The target was a TfoX N-terminal domain-containing protein from Chloroflexota, possibly just one domain of it.

Target sequence: MPEMPKFTKSSAEVVERFRAALDRHAAPDLVLKPMFGYQCAWINGNMATGLFADEWWVRVSEPDRDALLALPGAHPFEPMPGRSMGRYVVLPPDVAAGTADLDAWLTKAFEFTRSMPPKVK

Starting antibody Fv: VH: EVQLVESGAEVKKPGSSVKVSCMASGGNFRRSVISWVRQAPGQGLEWMGGIAIRFLLANYAQKFQGRVTITADASTSTVYMELSSLRSEDTAVYYCARTETDEDEHFRNDEMDVWGQGTTVTVSS VL: QSALTQPASLSGSPGQSITISCSGSSSYLNENSDVSWYQQHPGKAPKLIIYDNTNRPSGVSDRLSGSKSGTTASLTISGLQAEDEADYYCSSYLDEPYLVFGGGTKLTVL

Predicted structure:
Amino acid sequence: MPEMPKFTKSSAEVVERFRAALDRHAAPDLVLKPMFGYQCAWINGNMATGLFADEWWVRVSEPDRDALLALPGAHPFEPMPGRSMGRYVVLPPDVAAGTADLDAWLTKAFEFTRSMPPKVK
Amino acid sequence: EVQLVESGAEVKKPGSSVKVSCMASGGNFRRSVISWVRQAPGQGLEWMGGIAIRFLLANYAQKFQGRVTITADASTSTVYMELSSLRSEDTAVYYCARTETDEDEHFRNDEMDVWGQGTTVTVSS
Amino acid sequence: QSALTQPASLSGSPGQSITISCSGSSSYLNENSDVSWYQQHPGKAPKLIIYDNTNRPSGVSDRLSGSKSGTTASLTISGLQAEDEADYYCSSYLDEPYLVFGGGTKLTVL
């Protein structure tokens, strides 16, 4: 059996960086609402970007997903080993650290998520 | 049509452990978060922890960290809660409860719409 | 010692309306929180009556309504009936990955 995933709290440093980024992109339709204890940003009921432990994932269009996955250090988001959420991509560490293109990728994530049909619960 | 059926009542001595089962029927087990909530006699509800079935990811209330383990067996649609180092104040009814999730909400646990019947655990010497 | 504060007990007469409050600090309950309410009759499991702050599950009377403003959520029961006599609990997510319940309110219909 594959090893079961364990809850790992996001480090304070990555949470601070995530929140600072969300402040830079603040908009009336951008809602910060945790998902199972991880930071997550939503637009009209759809997840746009979030944390899972110290990994920072984004939801982008299919062409942008392919472009992002071509970068060294990017990988599909897999909260369960062997099972990706193929709509979501984990940012390369240098992008997530803000030393390369972070805001550009977040802009793409928010633009894509805004284009999605709203979810009503 | 969705039901949660829990295992029977338990009488335990201090220092021992208890393992309560919760079998789900109907609905989509993989699209569930199963929480465990207890209620001591005459007291309120207390969330102990939960497990997101799709990812088998469990989280626990800080009060129970180190004493509680929540696991699942997808082949039998059953969730287990094990509480160790029992004390008299652990005497309570233990409920399992389900939140249905979707593609983007695999971890949500704020809408417990189906509850088990409760399992009485009595800890006495 | 609950993170969410509810009055311990309330009472009302048949036909009246009552409101049960649920308040906490902004880290437990704020404009982005999803609040649920549960009704529990003696000897029974809790039953979800309000989710996502204001929504009623199928089969829940429209006499029950939820609202949220600032750091306070409220459950209002109008046209009180004997069957409304029960314990009521609010719940919300914490900043950490934990769900919390309010301390509960015993509603008596006199």

The site consisted mostly of loops and strands, including the target stretches from Val31 to Gln39 and Pro79 to Tyr88, along with residues near both termini. Binder residues are labelled heavy or light, and numbering runs sequentially along each chain. All structures and binding outcomes here were computed predictions, with no affinity measurements behind them. Each step modified the parent sequence, meaning the best design up to that point.

## Step 1: heavy 55

The swap was heavy Phe55Asn in CDR-H2. The starting design could not be placed reliably on the target, so the phenylalanine's contacts were unknown. The variant was expected to be a weaker binder and was dropped. Its placement was also uncertain, leaving no contacts to explain the result.

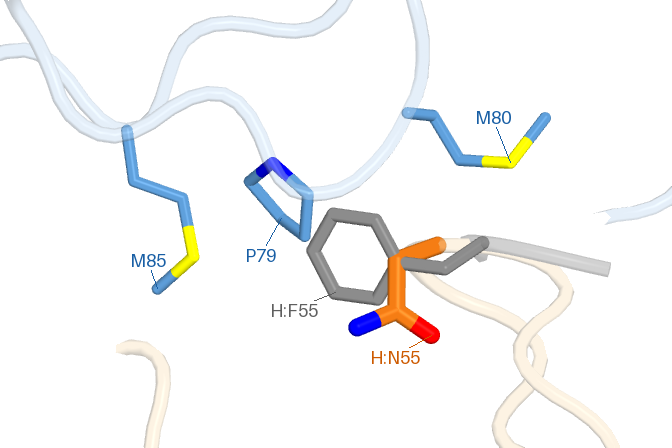
Heavy Phe55Asn is shown near target Pro79, Met80 and Met85, with the old side chain gray, the new one orange and target residues blue. Here and below, any dashes link polar atoms that lie close in one sampled model; a bond that most other predictions lack is treated as absent in the text.

## Step 2: light 98

Light Tyr98Pro replaced a CDR-L3 tyrosine whose contacts were likewise unknown. This swap was expected to help greatly, and the variant became the parent sequence. The binder now had a well-defined position, with the proline against target Phe36. Proline restricts the backbone and pairs well with aromatic rings, so it may have both shaped the loop and supplied a suitable surface.

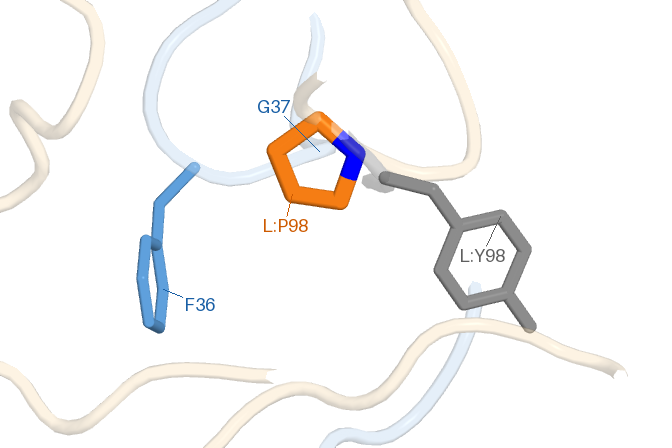
Light Tyr98Pro is shown with target Phe36 and Gly37.

## Step 3: heavy 104, light 52 and 98

Heavy Asp104Leu, light Asp52Glu and light Pro98Ala came together. Heavy Asp104 in CDR-H3 had formed salt bridges with target Arg59 and Lys119, light Asp52 in CDR-L2 had paired with target Lys121, and the proline had touched target Phe36.

The result was expected to be a far weaker binder and was discarded. It no longer had a reliable placement. Losing the charge pairs or the proline's rigidity could have been responsible, but the effects were not separated.

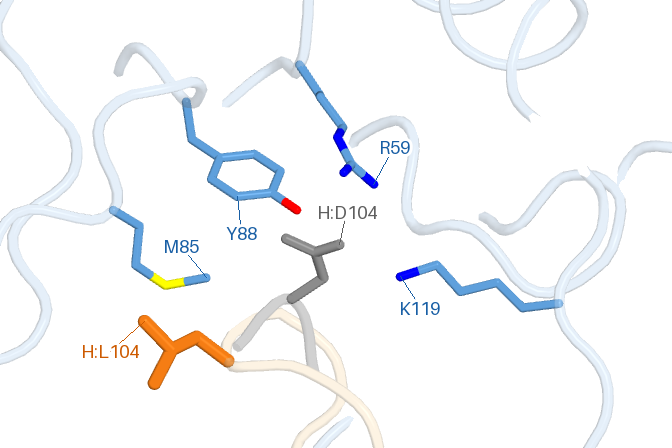
Heavy Asp104Leu is shown with target Arg59, Met85, Tyr88 and Lys119.

## Step 4: heavy 53 and light 93

This step combined heavy Ile53Pro with light Tyr93Glu. The CDR-H2 isoleucine had made a backbone hydrogen bond to target Arg83. The CDR-L3 tyrosine had rested on target Pro34 and Met35 and hydrogen-bonded to the backbone of target Phe36.

Binding was expected to stay about the same, so the parent sequence stood. Both new residues only grazed the target, and light Glu96 lost its packing against target Lys9. A new salt bridge from heavy Asp104 to target Arg87 may have offset these losses.

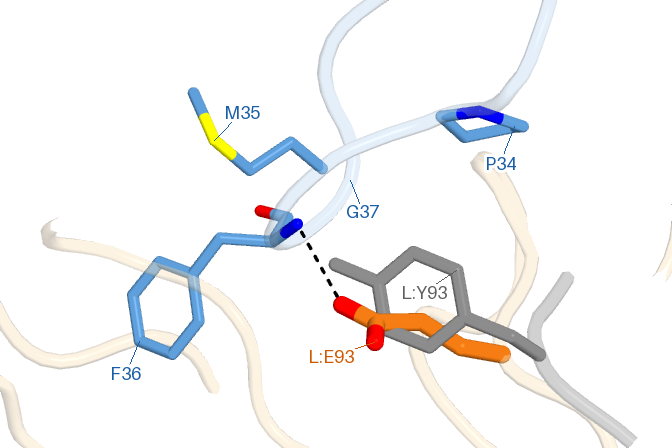
Light Tyr93Glu is shown beside target Pro34 through Gly37.

## Step 5: heavy 57 and 106, light 34

The swaps were heavy Leu57Ile, heavy His106Gln and light Asp34Tyr. The leucine had contacted target Phe36 and Phe52, the histidine had touched target Met85, and the CDR-L1 aspartate had formed a salt bridge with target Lys33.

Together they were expected to hurt, and none was kept. The isoleucine met target Pro5, Phe7 and Phe52 but left Phe36, while the glutamine lay against target Met35, Met47 and Met85. The tyrosine contacted target Leu32 and Lys33, but could not balance the lysine's charge, which now sat near heavy Arg108. That repulsion may have outweighed the added packing.

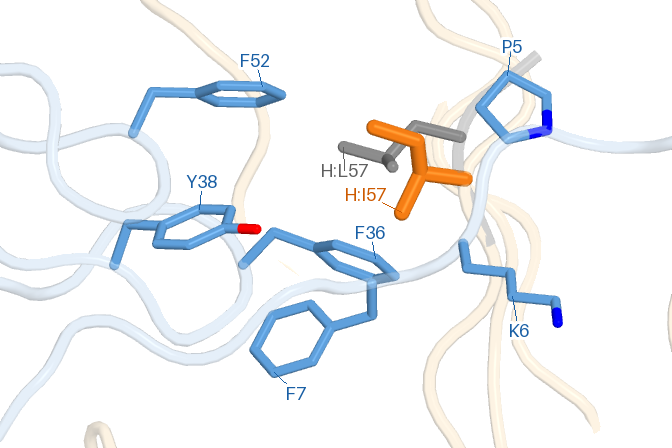
Heavy Leu57Ile is shown among target Pro5, Phe7, Phe36 and Phe52.

## Step 6: heavy 55, 107 and 108

Heavy Phe55Glu was joined by heavy Phe107Tyr and Arg108Gln in CDR-H3. Heavy Phe55 had lain against target Pro79, Met80, Arg83 and Met85, and heavy Phe107 against target Met35, Phe36 and Pro79. Heavy Arg108 had touched target Met35, close to the like charge of target Lys121.

A weaker binder was expected, and the parent sequence was retained. The glutamate kept only target Pro79, the tyrosine lost that same residue, and the glutamine moved to target Trp42. Putting polar groups against this largely nonpolar surface probably cost more than relieving the repulsion gained.

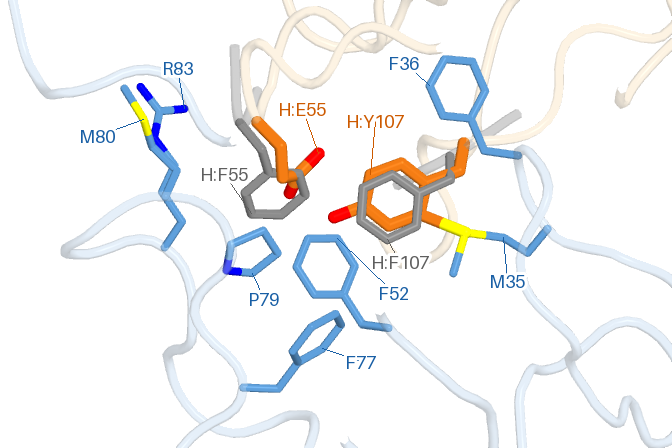
Heavy Phe107Tyr and Phe55Glu are shown with target Met35, Phe36, Pro79, Met80 and Arg83.

## Step 7: heavy 53

Heavy Ile53Phe enlarged the residue whose backbone had bonded to target Arg83. The swap was expected to hurt and was not carried forward. The phenylalanine hardly reached that arginine and the hydrogen bond disappeared, although light Tyr93 gained one to the backbone of target Pro34. Proline had also lost the bond in step 4 without a net penalty, so the ring's bulk may have mattered more.

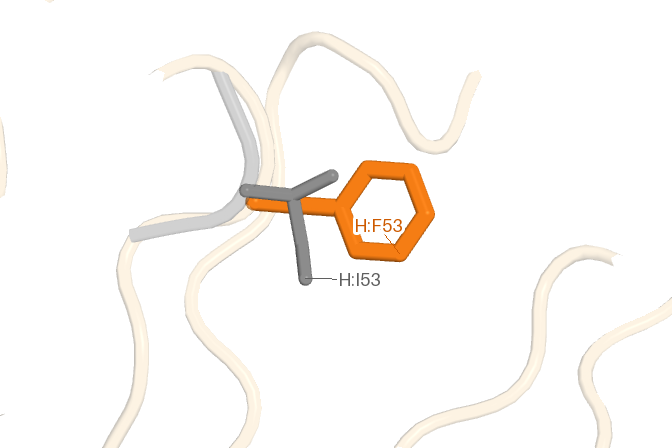
Heavy Ile53Phe is shown with no target residue close enough to draw.

## Step 8: heavy 56 and 107

Heavy Leu56Phe was paired with heavy Phe107Asn. The leucine had touched target Met4 and Met80, while heavy Phe107 had covered target Met35, Phe36 and Pro79.

This variant was expected to be a weaker binder and was set aside. Heavy Phe56 retained only target Met4, and the asparagine merely brushed target Trp42. Heavy Phe55 also shifted away from target Met80 and Arg83. Reduced hydrophobic packing in both loops was a plausible cause.

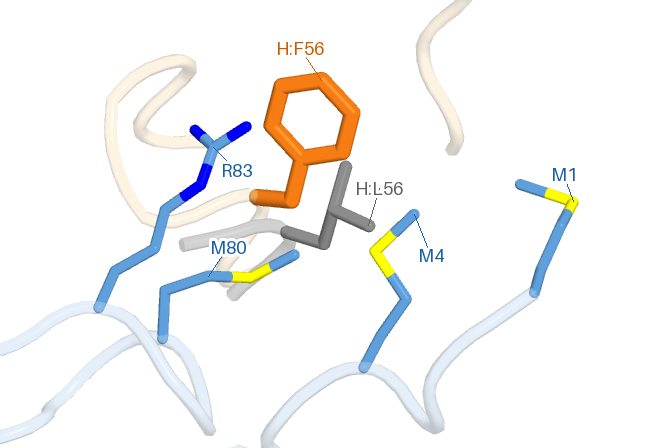
Heavy Leu56Phe is shown with target Met1, Met4, Met80 and Arg83.

## Step 9: light 94

Light Leu94Thr changed a CDR-L3 residue that had only skimmed target Pro34. It was expected to make little difference and was not adopted at this step. Threonine made the same marginal contact, suggesting that neither side chain contributed much. Nearby, light Pro98 gained contact with target Gly37, while light Glu96 lost its salt bridge to target Lys9.

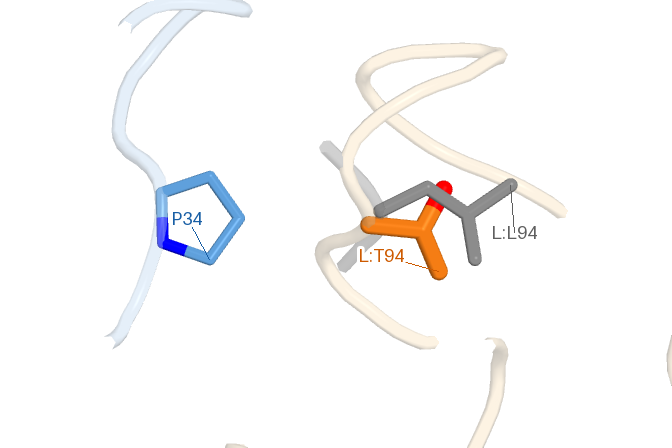
Light Leu94Thr is shown beside target Pro34.

## Step 10: heavy 107, light 52 and 55

Heavy Phe107Val accompanied light Asp52Phe and Asn55Thr in CDR-L2. The old phenylalanine had contacted target Met35, Phe36 and Pro79. The aspartate had formed a salt bridge with target Lys121, which the asparagine scarcely reached.

The combination was expected to hurt, leaving the parent sequence unchanged. Valine fell short of target Pro79, light Phe52 touched target Lys121 without pairing its charge, and the threonine stayed peripheral. The smaller nonpolar surface, the missing salt bridge or both could explain the decline.

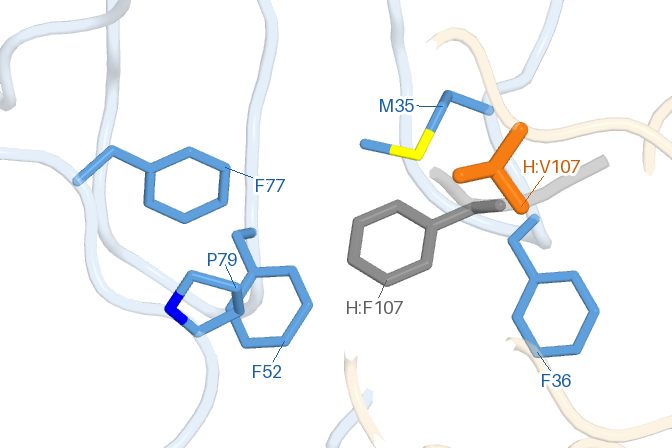
Heavy Phe107Val is shown with target Met35, Phe36, Phe52, Phe77 and Pro79.

## Step 11: heavy 105, light 93 and 94

Heavy Glu105Gln was combined with light Tyr93Glu and Leu94Thr. The CDR-H3 glutamate had rested on target Trp42 and paired with target Lys119. The tyrosine had contacted target Pro34, Met35 and the Phe36 backbone, and the leucine had grazed target Pro34.

The variant was expected to be a stronger binder and became the parent sequence. The glutamine and threonine made only faint contacts, light Glu93 kept the hydrogen bond to target Phe36, and light Pro98 gained target Gly37. Removing a charge from the acidic CDR-H3 may have eased repulsion within the loop. However, that swap was never tested alone, and the contacts did not clearly explain the gain.

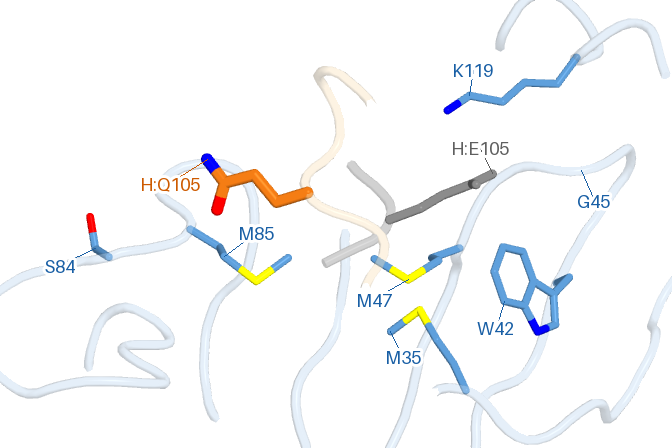
Heavy Glu105Gln is shown with target Trp42, Gly45, Met85 and Lys119.

## Step 12: heavy 107 and light 98

The swaps were heavy Phe107Ile and light Pro98Thr. In the parent sequence, the phenylalanine had touched target Met35, Phe36, Pro79 and Met85, and the proline had touched target Phe36 and Gly37.

The pair was expected to hurt and was dropped. Isoleucine lost target Pro79 and Met85, whereas threonine preserved the proline's contacts. Shorter reach in CDR-H3 or greater flexibility in CDR-L3 may have outweighed a new salt bridge between heavy Glu111 and target Lys121.

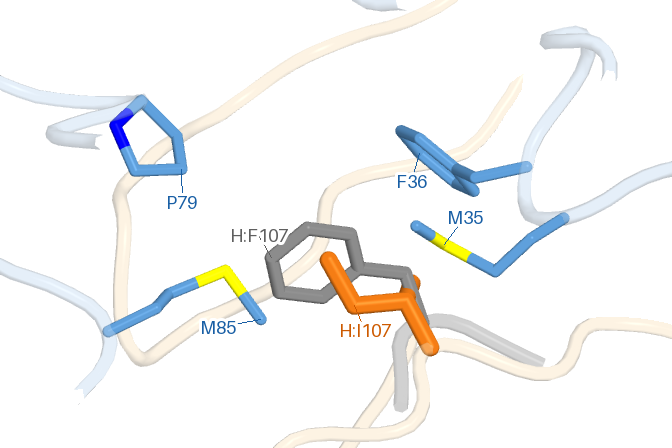
Heavy Phe107Ile is shown with target Met35, Phe36, Pro79 and Met85.

## Step 13: heavy 54 and 109

Heavy Arg54Tyr came with heavy Asn109Gln. The CDR-H2 arginine had made a backbone hydrogen bond to target Arg83, and the CDR-H3 asparagine had touched target Phe36.

These swaps were expected to help, and both entered the parent sequence. Tyrosine kept the backbone bond and also lay against target Arg83. Glutamine stayed on target Phe36, though light Glu93 lost its hydrogen bond there. An aromatic ring plausibly suited the target arginine better than another positive charge, but neither swap was isolated.

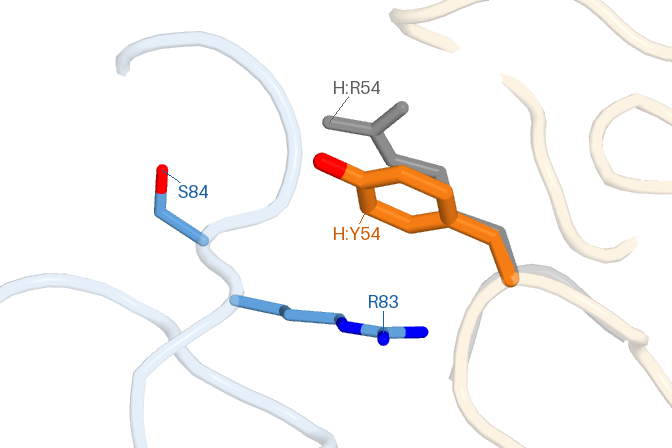
Heavy Arg54Tyr is shown with target Arg83 and Ser84.

## Step 14: heavy 55 and 107, light 94

This step made heavy Phe55Leu, heavy Phe107Pro and light Thr94Asn. Between them, the phenylalanines had covered target Met35, Phe36, Pro79, Met80, Arg83 and Met85. The threonine had skimmed target Pro34 and Gly37.

The result was expected to be a weaker binder and was not kept. Leucine held only target Pro79 and Met85, proline held only target Phe36, and asparagine remained marginal. The smaller side chains probably left the hydrophobic patch underfilled.

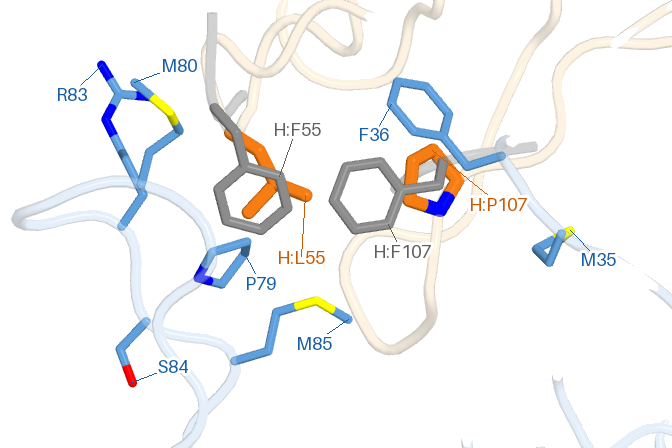
Heavy Phe55Leu and Phe107Pro are shown with target Met35, Phe36, Pro79, Met80, Arg83 and Met85.

## What the predictions favored

The best design came from step 13 and was expected to be a far stronger binder than the start. It carried heavy Arg54Tyr, Glu105Gln and Asn109Gln, with light Tyr93Glu, Leu94Thr and Tyr98Pro.

Final sequence: VH: EVQLVESGAEVKKPGSSVKVSCMASGGNFRRSVISWVRQAPGQGLEWMGGIAIYFLLANYAQKFQGRVTITADASTSTVYMELSSLRSEDTAVYYCARTETDEDQHFRQDEMDVWGQGTTVTVSS VL: QSALTQPASLSGSPGQSITISCSGSSSYLNENSDVSWYQQHPGKAPKLIIYDNTNRPSGVSDRLSGSKSGTTASLTISGLQAEDEADYYCSSETDEPPLVFGGGTKLTVL

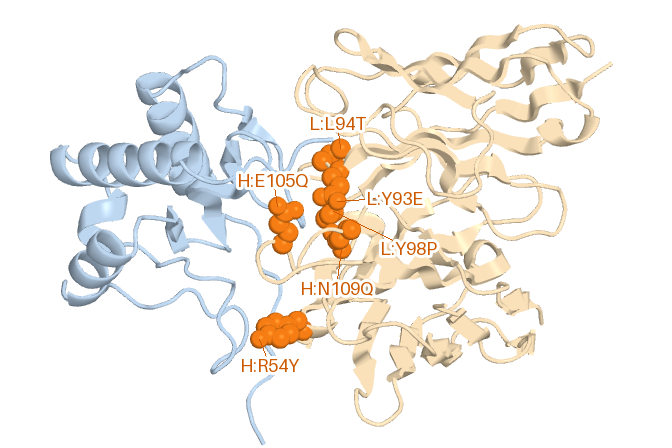
The final complex is shown with the target pale blue, the binder pale orange and side chains that differ from the start as orange spheres.

The predictions favored a hydrophobic center, with phenylalanines at heavy 55 and 107 covering target Met35, Phe36, Pro79, Met80 and Met85, flanked by leucines at heavy 56 and 57. Proline at light 98, beside target Phe36 and Gly37, was the only swap expected to help greatly on its own. Tyrosine at heavy 54 against target Arg83 and glutamines at heavy 105 and 109 were favored within combinations.

Around that center, the models favored acidic partners for the target's basic residues. Heavy Asp102 and Asp104 paired with target Lys119, the latter also with target Arg59, while light Asp34, Asp95 and Glu96 paired with target Lys33, Arg19 and Lys9, respectively. The changes to avoid, mostly judged from combined swaps, were smaller or more polar residues at heavy 55 and 107, a bulky ring at heavy 53, and loss of light Pro98 or the aspartates at heavy 104, light 34 and light 52.